# Reading the interface between a minibinder and a sulfurtransferase

The starting design is a 77-residue helical minibinder that sits against a sulfurtransferase from a Gammaproteobacteria bacterium, touching it with its first two helices and the loop between them. Every structure and outcome described here comes from computational prediction, not from measurement.

Target sequence: MALQLDKNGYLNDLEDWDEDAARQLAQLESIQLTEEHWELIELVRRYHMEFDHVPAMRPLVKWVKKIAGPGKGNSIYLHKLFPVSPARQLARISGLPKPTKCL

Starting binder sequence: MSVRDRVLELIKRQIKKNQEVAPRIREIMSKDTVIEFLDDVGVSESEYSKKELEEMAESILKDILPYIEELRREAAQ

From binder helix 1, I11 and Q14 rest against target I76, and Q14 hydrogen-bonds to target N74 and the backbone of target G71. In the binder's loop, N18 hydrogen-bonds to target K80, R24 bonds to that lysine's backbone, and I28 lies against target H79 and K80. From binder helix 2, E36 hydrogen-bonds to target H79, F37 covers target N74 and I76, and D40 hydrogen-bonds to target S75.

Each design adds mutations to the parent, meaning the best design so far, and is compared with it. Mutations always refer to the binder. They come in pairs, so an outcome belongs to the pair, and any explanation is an inference.

## The patch around target N74 and I76

Q14L/F37Y outperforms the starting design in silico by a wide margin. Leucine 14 cannot make the glutamine's hydrogen bonds to target G71 and N74, but it lies against target N74 and I76. Tyrosine 37, a phenylalanine with an added hydroxyl, keeps target N74 and lets go of I76.

The binder also shifts. Its N18 and V21 now reach target I76 and its E20 meets target K80, while its I11 leaves the isoleucine. Binder E36 moves from target H79 to V61, K65 and S75, and binder D40 forms a salt bridge with target K65. The gain may owe more to this new seating than to either side chain. This design becomes the parent.

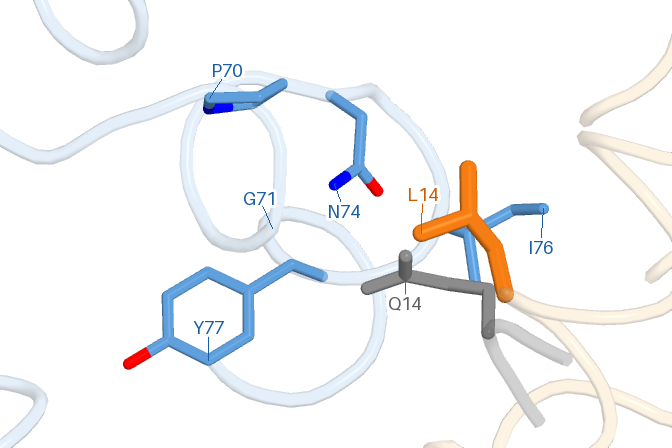
Q14L is shown near target P70, G71, N74, I76 and Y77, with the old side chain in gray, the new one in orange and target residues in blue. Each close-up shows one of several predicted models, with close polar atoms joined by dashes; the description keeps to bonds found in a majority of the models.

E36Q/Y37N performs about level with the parent in silico. Binder E36 lies against target V61, hydrogen-bonds to both the side chain and backbone of target S75, and uses its own backbone to bond to target K65. Glutamine has the same reach without the charge, and it keeps these bonds except the one to the serine side chain. Asparagine 37 has no lasting contact, where tyrosine touched target N74. In this combination, neither the charge at 36 nor the ring at 37 appears essential. The parent stays.

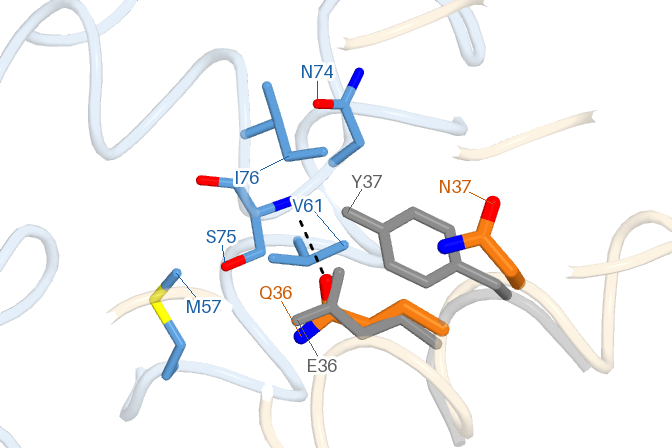
E36Q and Y37N are shown with target M57, V61, N74, S75 and I76.

## The loop and helix 2 along target S75 to P83

R24I/E36D underperforms the parent heavily in silico. In the parent's loop, R24 hydrogen-bonds to the backbone of target H79 and leans on target P83, and isoleucine has no side-chain donor for that bond. Aspartate 36 keeps the charge but is one carbon shorter, which may leave it short of target S75. The prediction finds no reliable placement for this binder, so there are no new contacts to inspect.

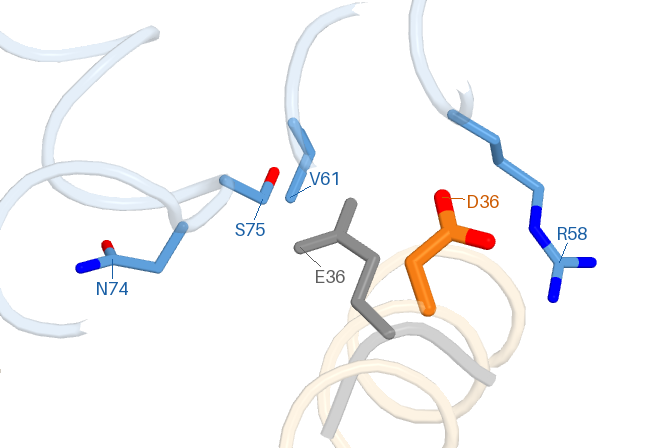
E36D is shown beside target R58, V61, N74 and S75.

With I15D/E27V, the design falls far below the parent in silico. Binder I15, on helix 1, only grazes target I76, and E27 in the loop has no stable contact, so lost contacts do little to explain why the docking becomes uncertain. A charge beside a hydrophobic patch could be costly, or the mutations could disturb the binder's own fold.

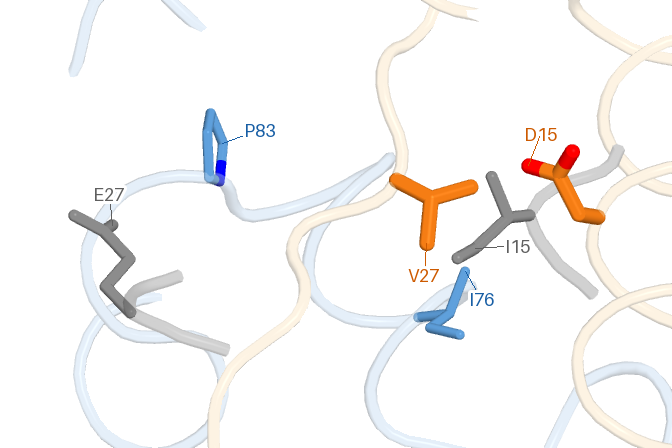
E27V and I15D are shown with target I76 and P83, the variant overlaid on the parent's pose.

N18W/D40E also underperforms by a large margin in silico. Binder N18 fits against target I76 and K80 and hydrogen-bonds to the lysine, a place where tryptophan may be too bulky. Glutamate 40 retains the charge that pairs D40 with target K65, but carries it farther from the helix. No dependable arrangement emerges to show which change matters.

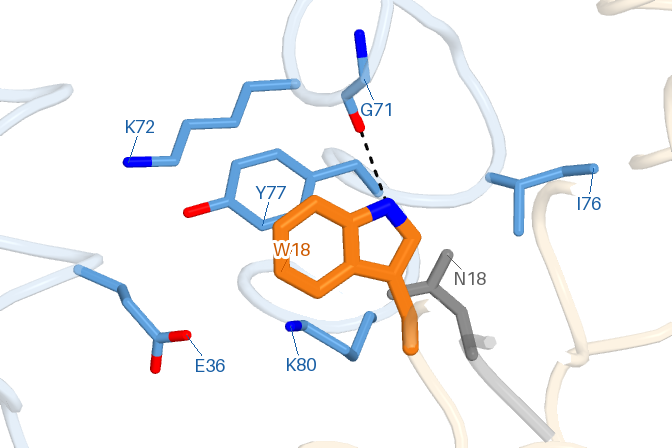
N18W is shown among the target's E36, G71, K72, I76, Y77 and K80.

E27Y/E36N does much worse than the parent in silico. Position 27 has no regular target contact to lose, although a large ring could alter the loop. Asparagine 36 is an amide like the tolerated glutamine, but shorter, so reach toward target S75 is again a plausible problem. The model cannot place this binder with confidence.

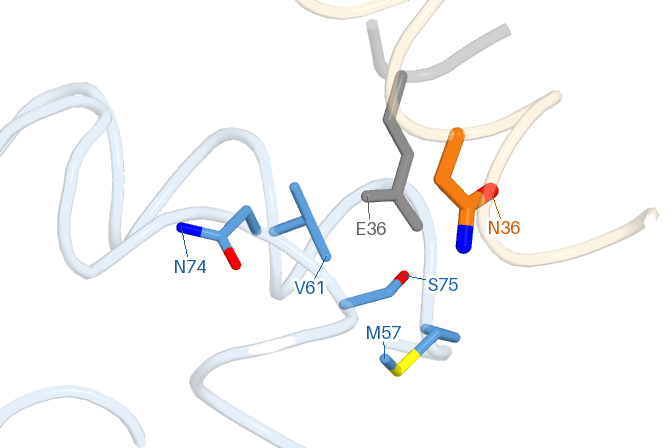
E36N is shown with target M57, V61, N74 and S75, the variant superimposed on the parent's pose.

For N18Y/V21Y, the result in silico is far below the parent. Binder V21 nestles against target I76, H79 and K80, next to N18 and its hydrogen bond to the lysine. Two aromatic rings probably crowd a space that compact side chains already fill, though the binder's position is too uncertain to confirm a clash.

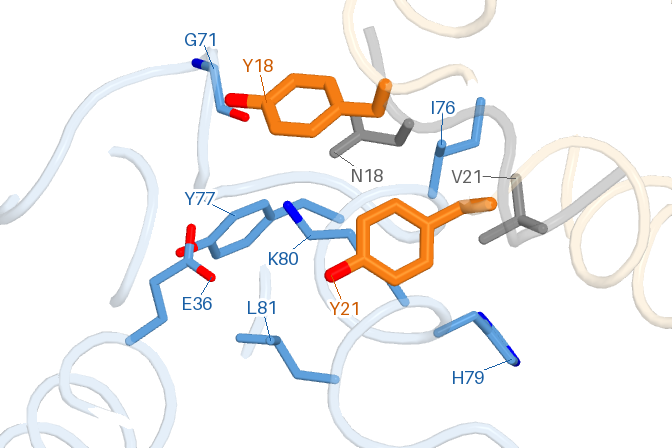
N18Y and V21Y are shown with the target's E36, G71, I76, Y77, H79, K80 and L81, the variant overlaid on the parent's pose.

## Positions facing target V61, N74 and I76

L14N/Y37Q underperforms sharply in silico. In the parent, L14 covers target N74 and I76, and Y37 touches target N74. Both become amides, and no convincing complex is predicted. Polarity alone is an unlikely explanation, since the starting design has glutamine at 14 and asparagine was tolerated at 37. Asparagine 14 may offer neither leucine's nonpolar surface nor glutamine's reach.

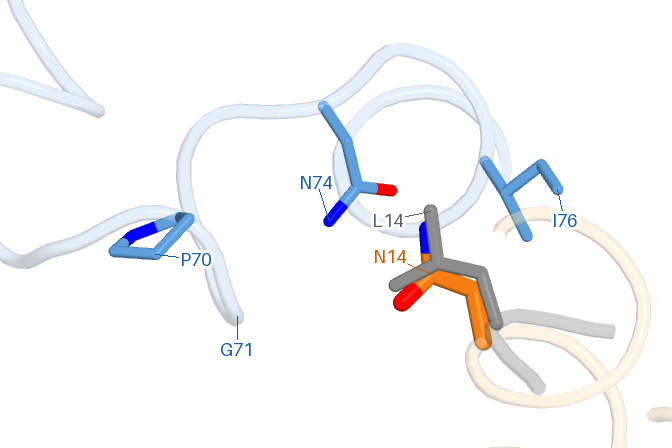
L14N is shown near target P70, G71, N74 and I76.

I35Y/E36N trails the parent by a long way in silico. Binder I35, on helix 2, merely brushes target R58, and tyrosine adds bulk at that edge. Asparagine again shortens the residue that bonds to target S75, and the pose is unresolved. Two poor designs now share E36N, which casts suspicion on it without isolating it.

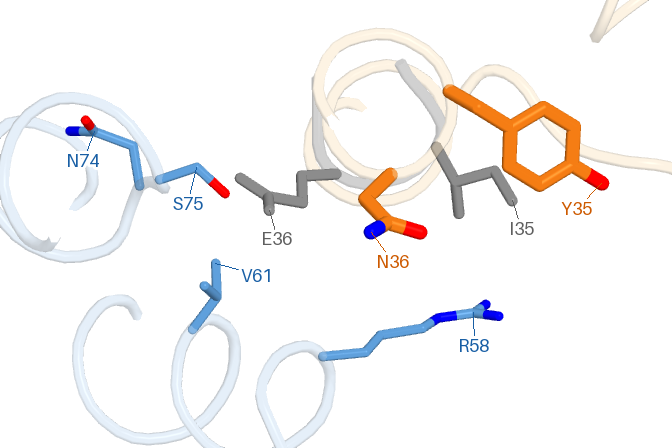
E36N and I35Y are shown with target R58, V61, N74 and S75, the variant placed on the parent's pose.

V21N/Y37L greatly underperforms the parent in silico. Valine 21 spans target I76, H79 and K80, whereas the polar asparagine touches only the lysine. Leucine 37 trades target N74 for S75 and I76, and the binder shifts. Its I15 and I25 arrive at target I76 and its D39 at target R58, but its L14 leaves the isoleucine and its N18 and E20 no longer lie against target K80. The new contacts apparently do not make up for the old ones.

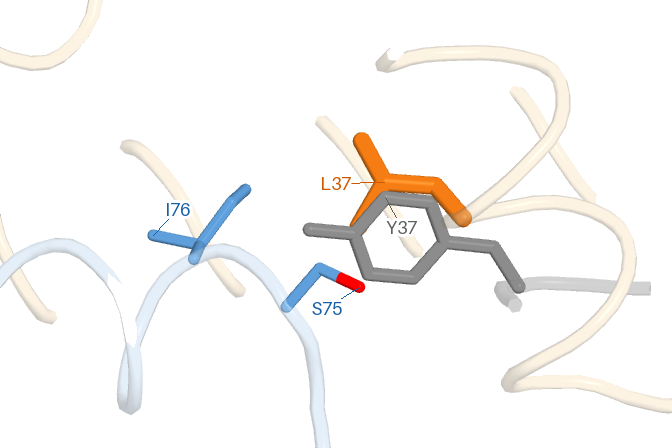
Y37L is shown with target S75 and I76, the parent overlaid on the new pose.

E20D/E36P comes out far behind the parent in silico. Binder E20 rests along target K80, and aspartate shortens it. Proline 36 cannot form the side-chain hydrogen bonds to target S75, and it may also distort helix 2 where the binder's backbone meets target K65. No trustworthy placement results.

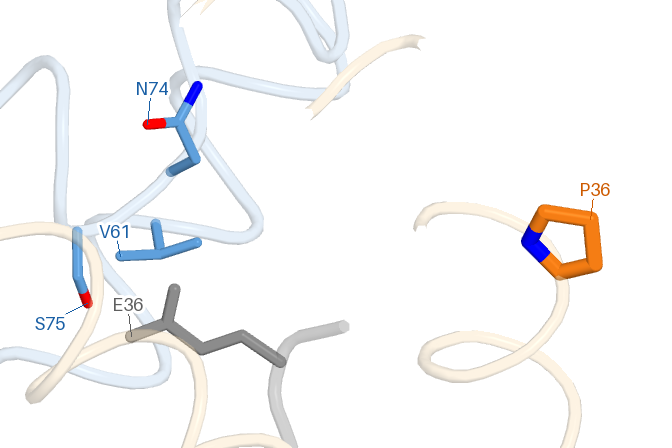
E36P is shown with target V61, N74 and S75, the variant superimposed on the parent's pose.

I15Y/E36M likewise underperforms badly in silico. Tyrosine puts a large ring where binder I15 only skims target I76. Methionine is about as long as glutamate and could suit target V61, but it is a poor hydrogen-bond partner for target S75. Position 36 may therefore need polarity as well as length, although the docking is uncertain and the tyrosine could be responsible.

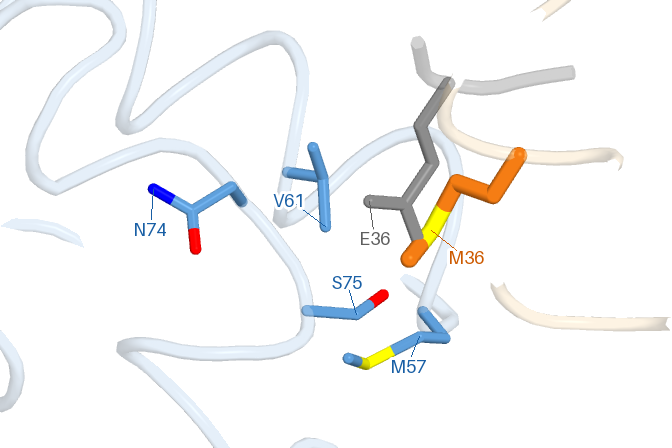
E36M is shown with target M57, V61, N74 and S75, the variant overlaid on the parent's pose.

L14Q/K51E clearly outperforms the parent in silico. Glutamine returns to position 14, keeping leucine's contact with target N74 and I76 while restoring hydrogen bonds to target N74 and the G71 backbone. Its carbon stem and amide tip suit a spot where nonpolar and polar groups sit side by side. Binder I28 gains contact with target I76 as binder N18 loses it. Position 51, on helix 3, has no lasting target contact before or after, but an indirect effect of reversing its charge cannot be excluded. Both mutations are carried into the new parent.

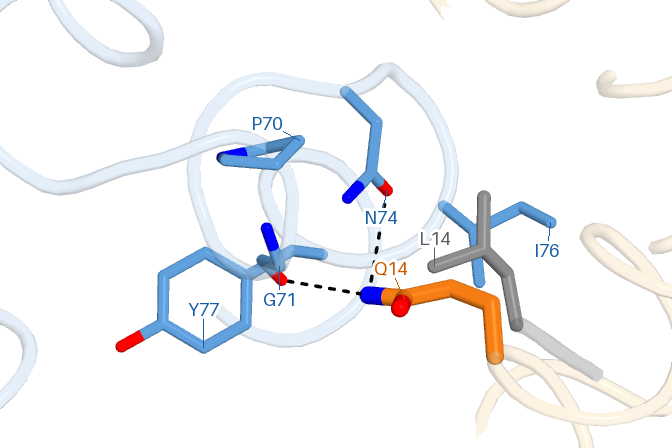
L14Q is shown with target P70, G71, N74, I76 and Y77.

## Contacts with target K65, H79 and K80

I28L/D39N underperforms this parent by a wide margin in silico. Binder I28 sits against target S75, I76 and H79, and leucine has the same size but branches at a different carbon. Binder D39, on helix 2, forms a salt bridge with target K65 that neutral asparagine cannot make. The prediction does not settle on a reliable complex.

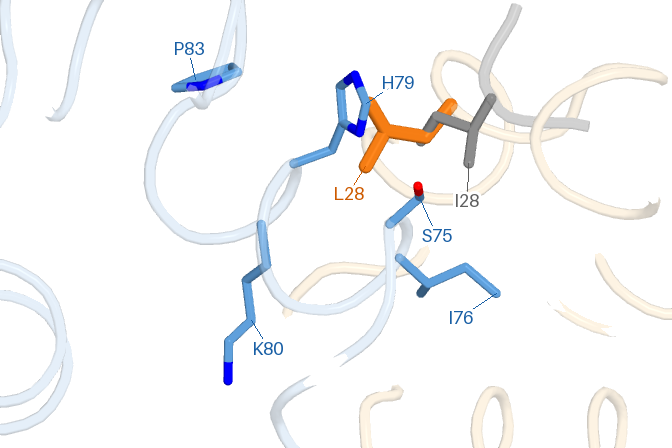
I28L is shown with target S75, I76, H79, K80 and P83, the variant placed on the parent's pose.

I28L/D39E also lands far below the parent in silico. Position 39 keeps its negative charge this time, yet the binder's placement is still doubtful, so charge loss cannot explain both results. Either the shared leucine fits poorly, or the bridge to target K65 needs aspartate's particular length as well as its charge.

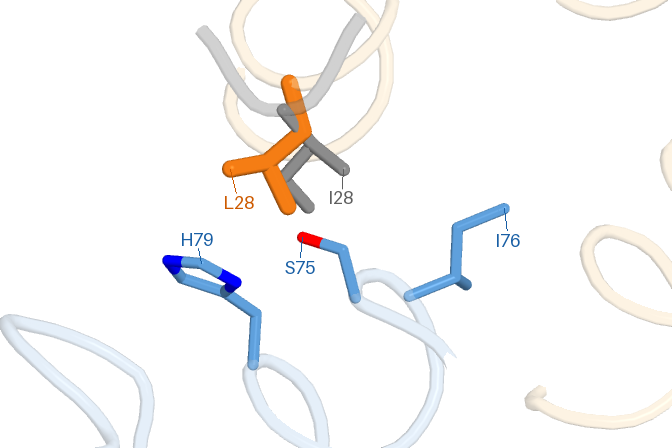
I28L is shown beside target S75, I76 and H79.

R24M/E36D fares much worse than the parent in silico. Methionine 24 lies against target H79 and P83 but lacks arginine's hydrogen bond to the H79 backbone. Aspartate 36 retains target V61 and the backbone bond to target K65, but loses target N74 and all bonding to S75, which supports the idea that reach matters. Binder T33 picks up target S75, while binder Q14 loses its bond to target G71 and binder I28 leaves target I76.

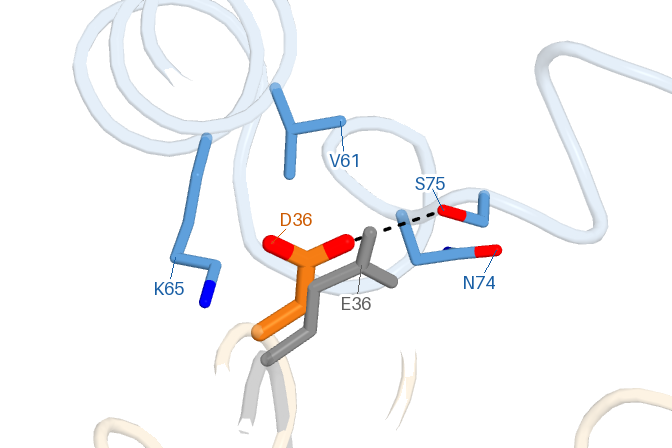
E36D is shown with target V61, K65, N74 and S75.

With E20L/R24E, the design underperforms severely in silico. Leucine 20 gives up the glutamate's contact with target K80 and only just reaches target I76. Glutamate 24 cannot donate a hydrogen bond to the backbone of target H79, and it makes no stable contact. Binder I11 and I35 gain target I76 and R58 respectively, but binder V21 loses target I76 and K80, and binder Q14 loses its bond to target G71. Loosening the loop seems to unsettle neighboring contacts too.

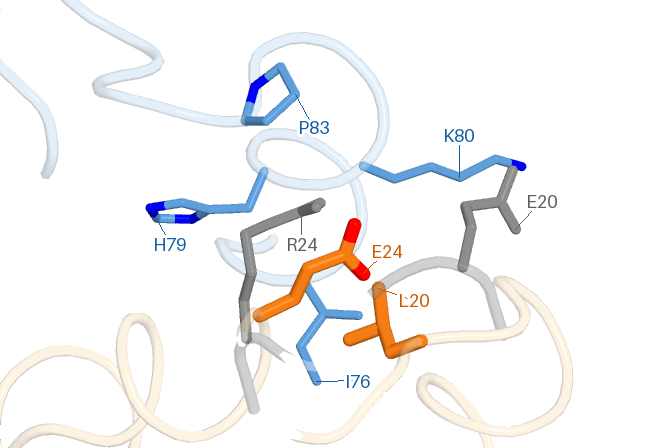
R24E and E20L are shown with target I76, H79, K80 and P83.

## Helix 2 and the loop beyond it

Y37F/S44K plainly outperforms the parent in silico. Without the hydroxyl, the ring at 37 touches target I76 as well as N74, a sensible match to the isoleucine's nonpolar surface. Binder Q14 also settles against target G71. Neither serine nor lysine at loop position 44 has a persistent target contact, though the lysine may contribute indirectly. Both mutations are kept.

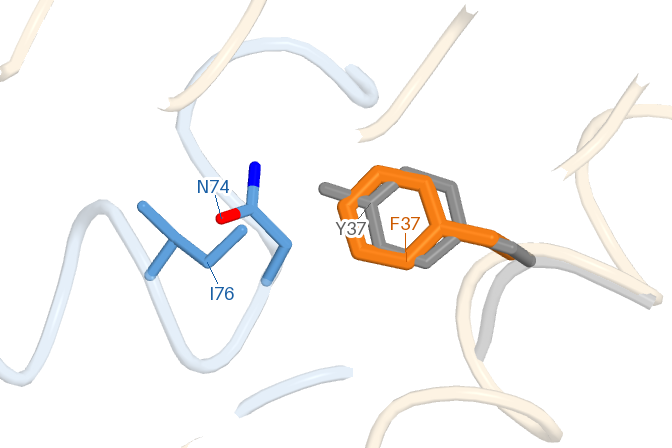
Y37F is shown against target N74 and I76.

## The resulting complex

The Y37F/S44K design is the best overall, with a confidently predicted interface, and it far outperforms the starting design in silico.

Final binder sequence: MSVRDRVLELIKRQIKKNQEVAPRIREIMSKDTVIEFLDDVGVKESEYSKEELEEMAESILKDILPYIEELRREAAQ

Because positions 14 and 37 have returned to their original residues, it differs from the start only by S44K/K51E. Neither residue holds a steady contact with the target, so their direct contacts do not explain the gain. They may influence the binder's shape or charge distribution. The modelled seating does differ, with binder E36 now at target S75, binder D39 and D40 forming salt bridges with target K65, and binder E45 forming one with target R58.

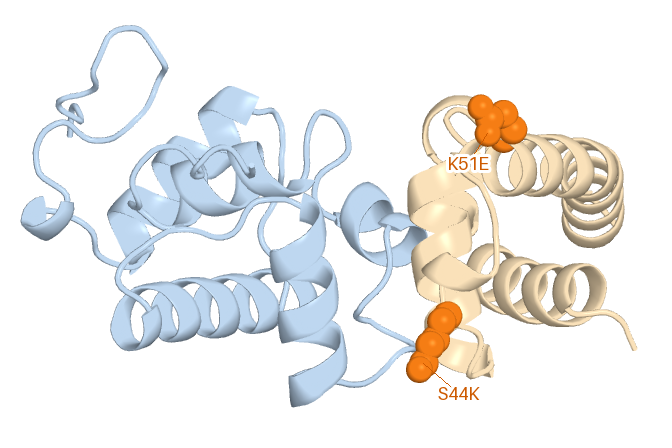
The final complex is shown with the target in pale blue, the binder in pale orange and the side chains that differ from the start as orange spheres.

## What this target wants from a binder

The predictions favor nonpolar cover for target I76, supplied by binder I11, V21, I28 and F37, with hydrogen bonds around it. Glutamine at binder position 14 serves both purposes, although leucine is workable. Binder position 36 appears to need a polar side chain long enough to reach target S75, with glutamate in the best design and glutamine tolerated. In the binder's loop, the favored residues are a compact N18 and an acidic E20 beside target K80, and R24 bonding to the backbone of target H79. Binder D39, D40 and E45 complement the positive charges of target K65 and R58.

The predictions disfavor designs with large aromatics at binder positions 18 and 21, a shorter or nonpolar residue at 36, or no arginine at 24. Even conservative swaps at 28, 39 and 40 appear in much poorer designs, as do changes at the marginal positions 15, 27 and 35. Since every mutation came with a partner, these are cautions about combinations, and the individual effects remain uncertain.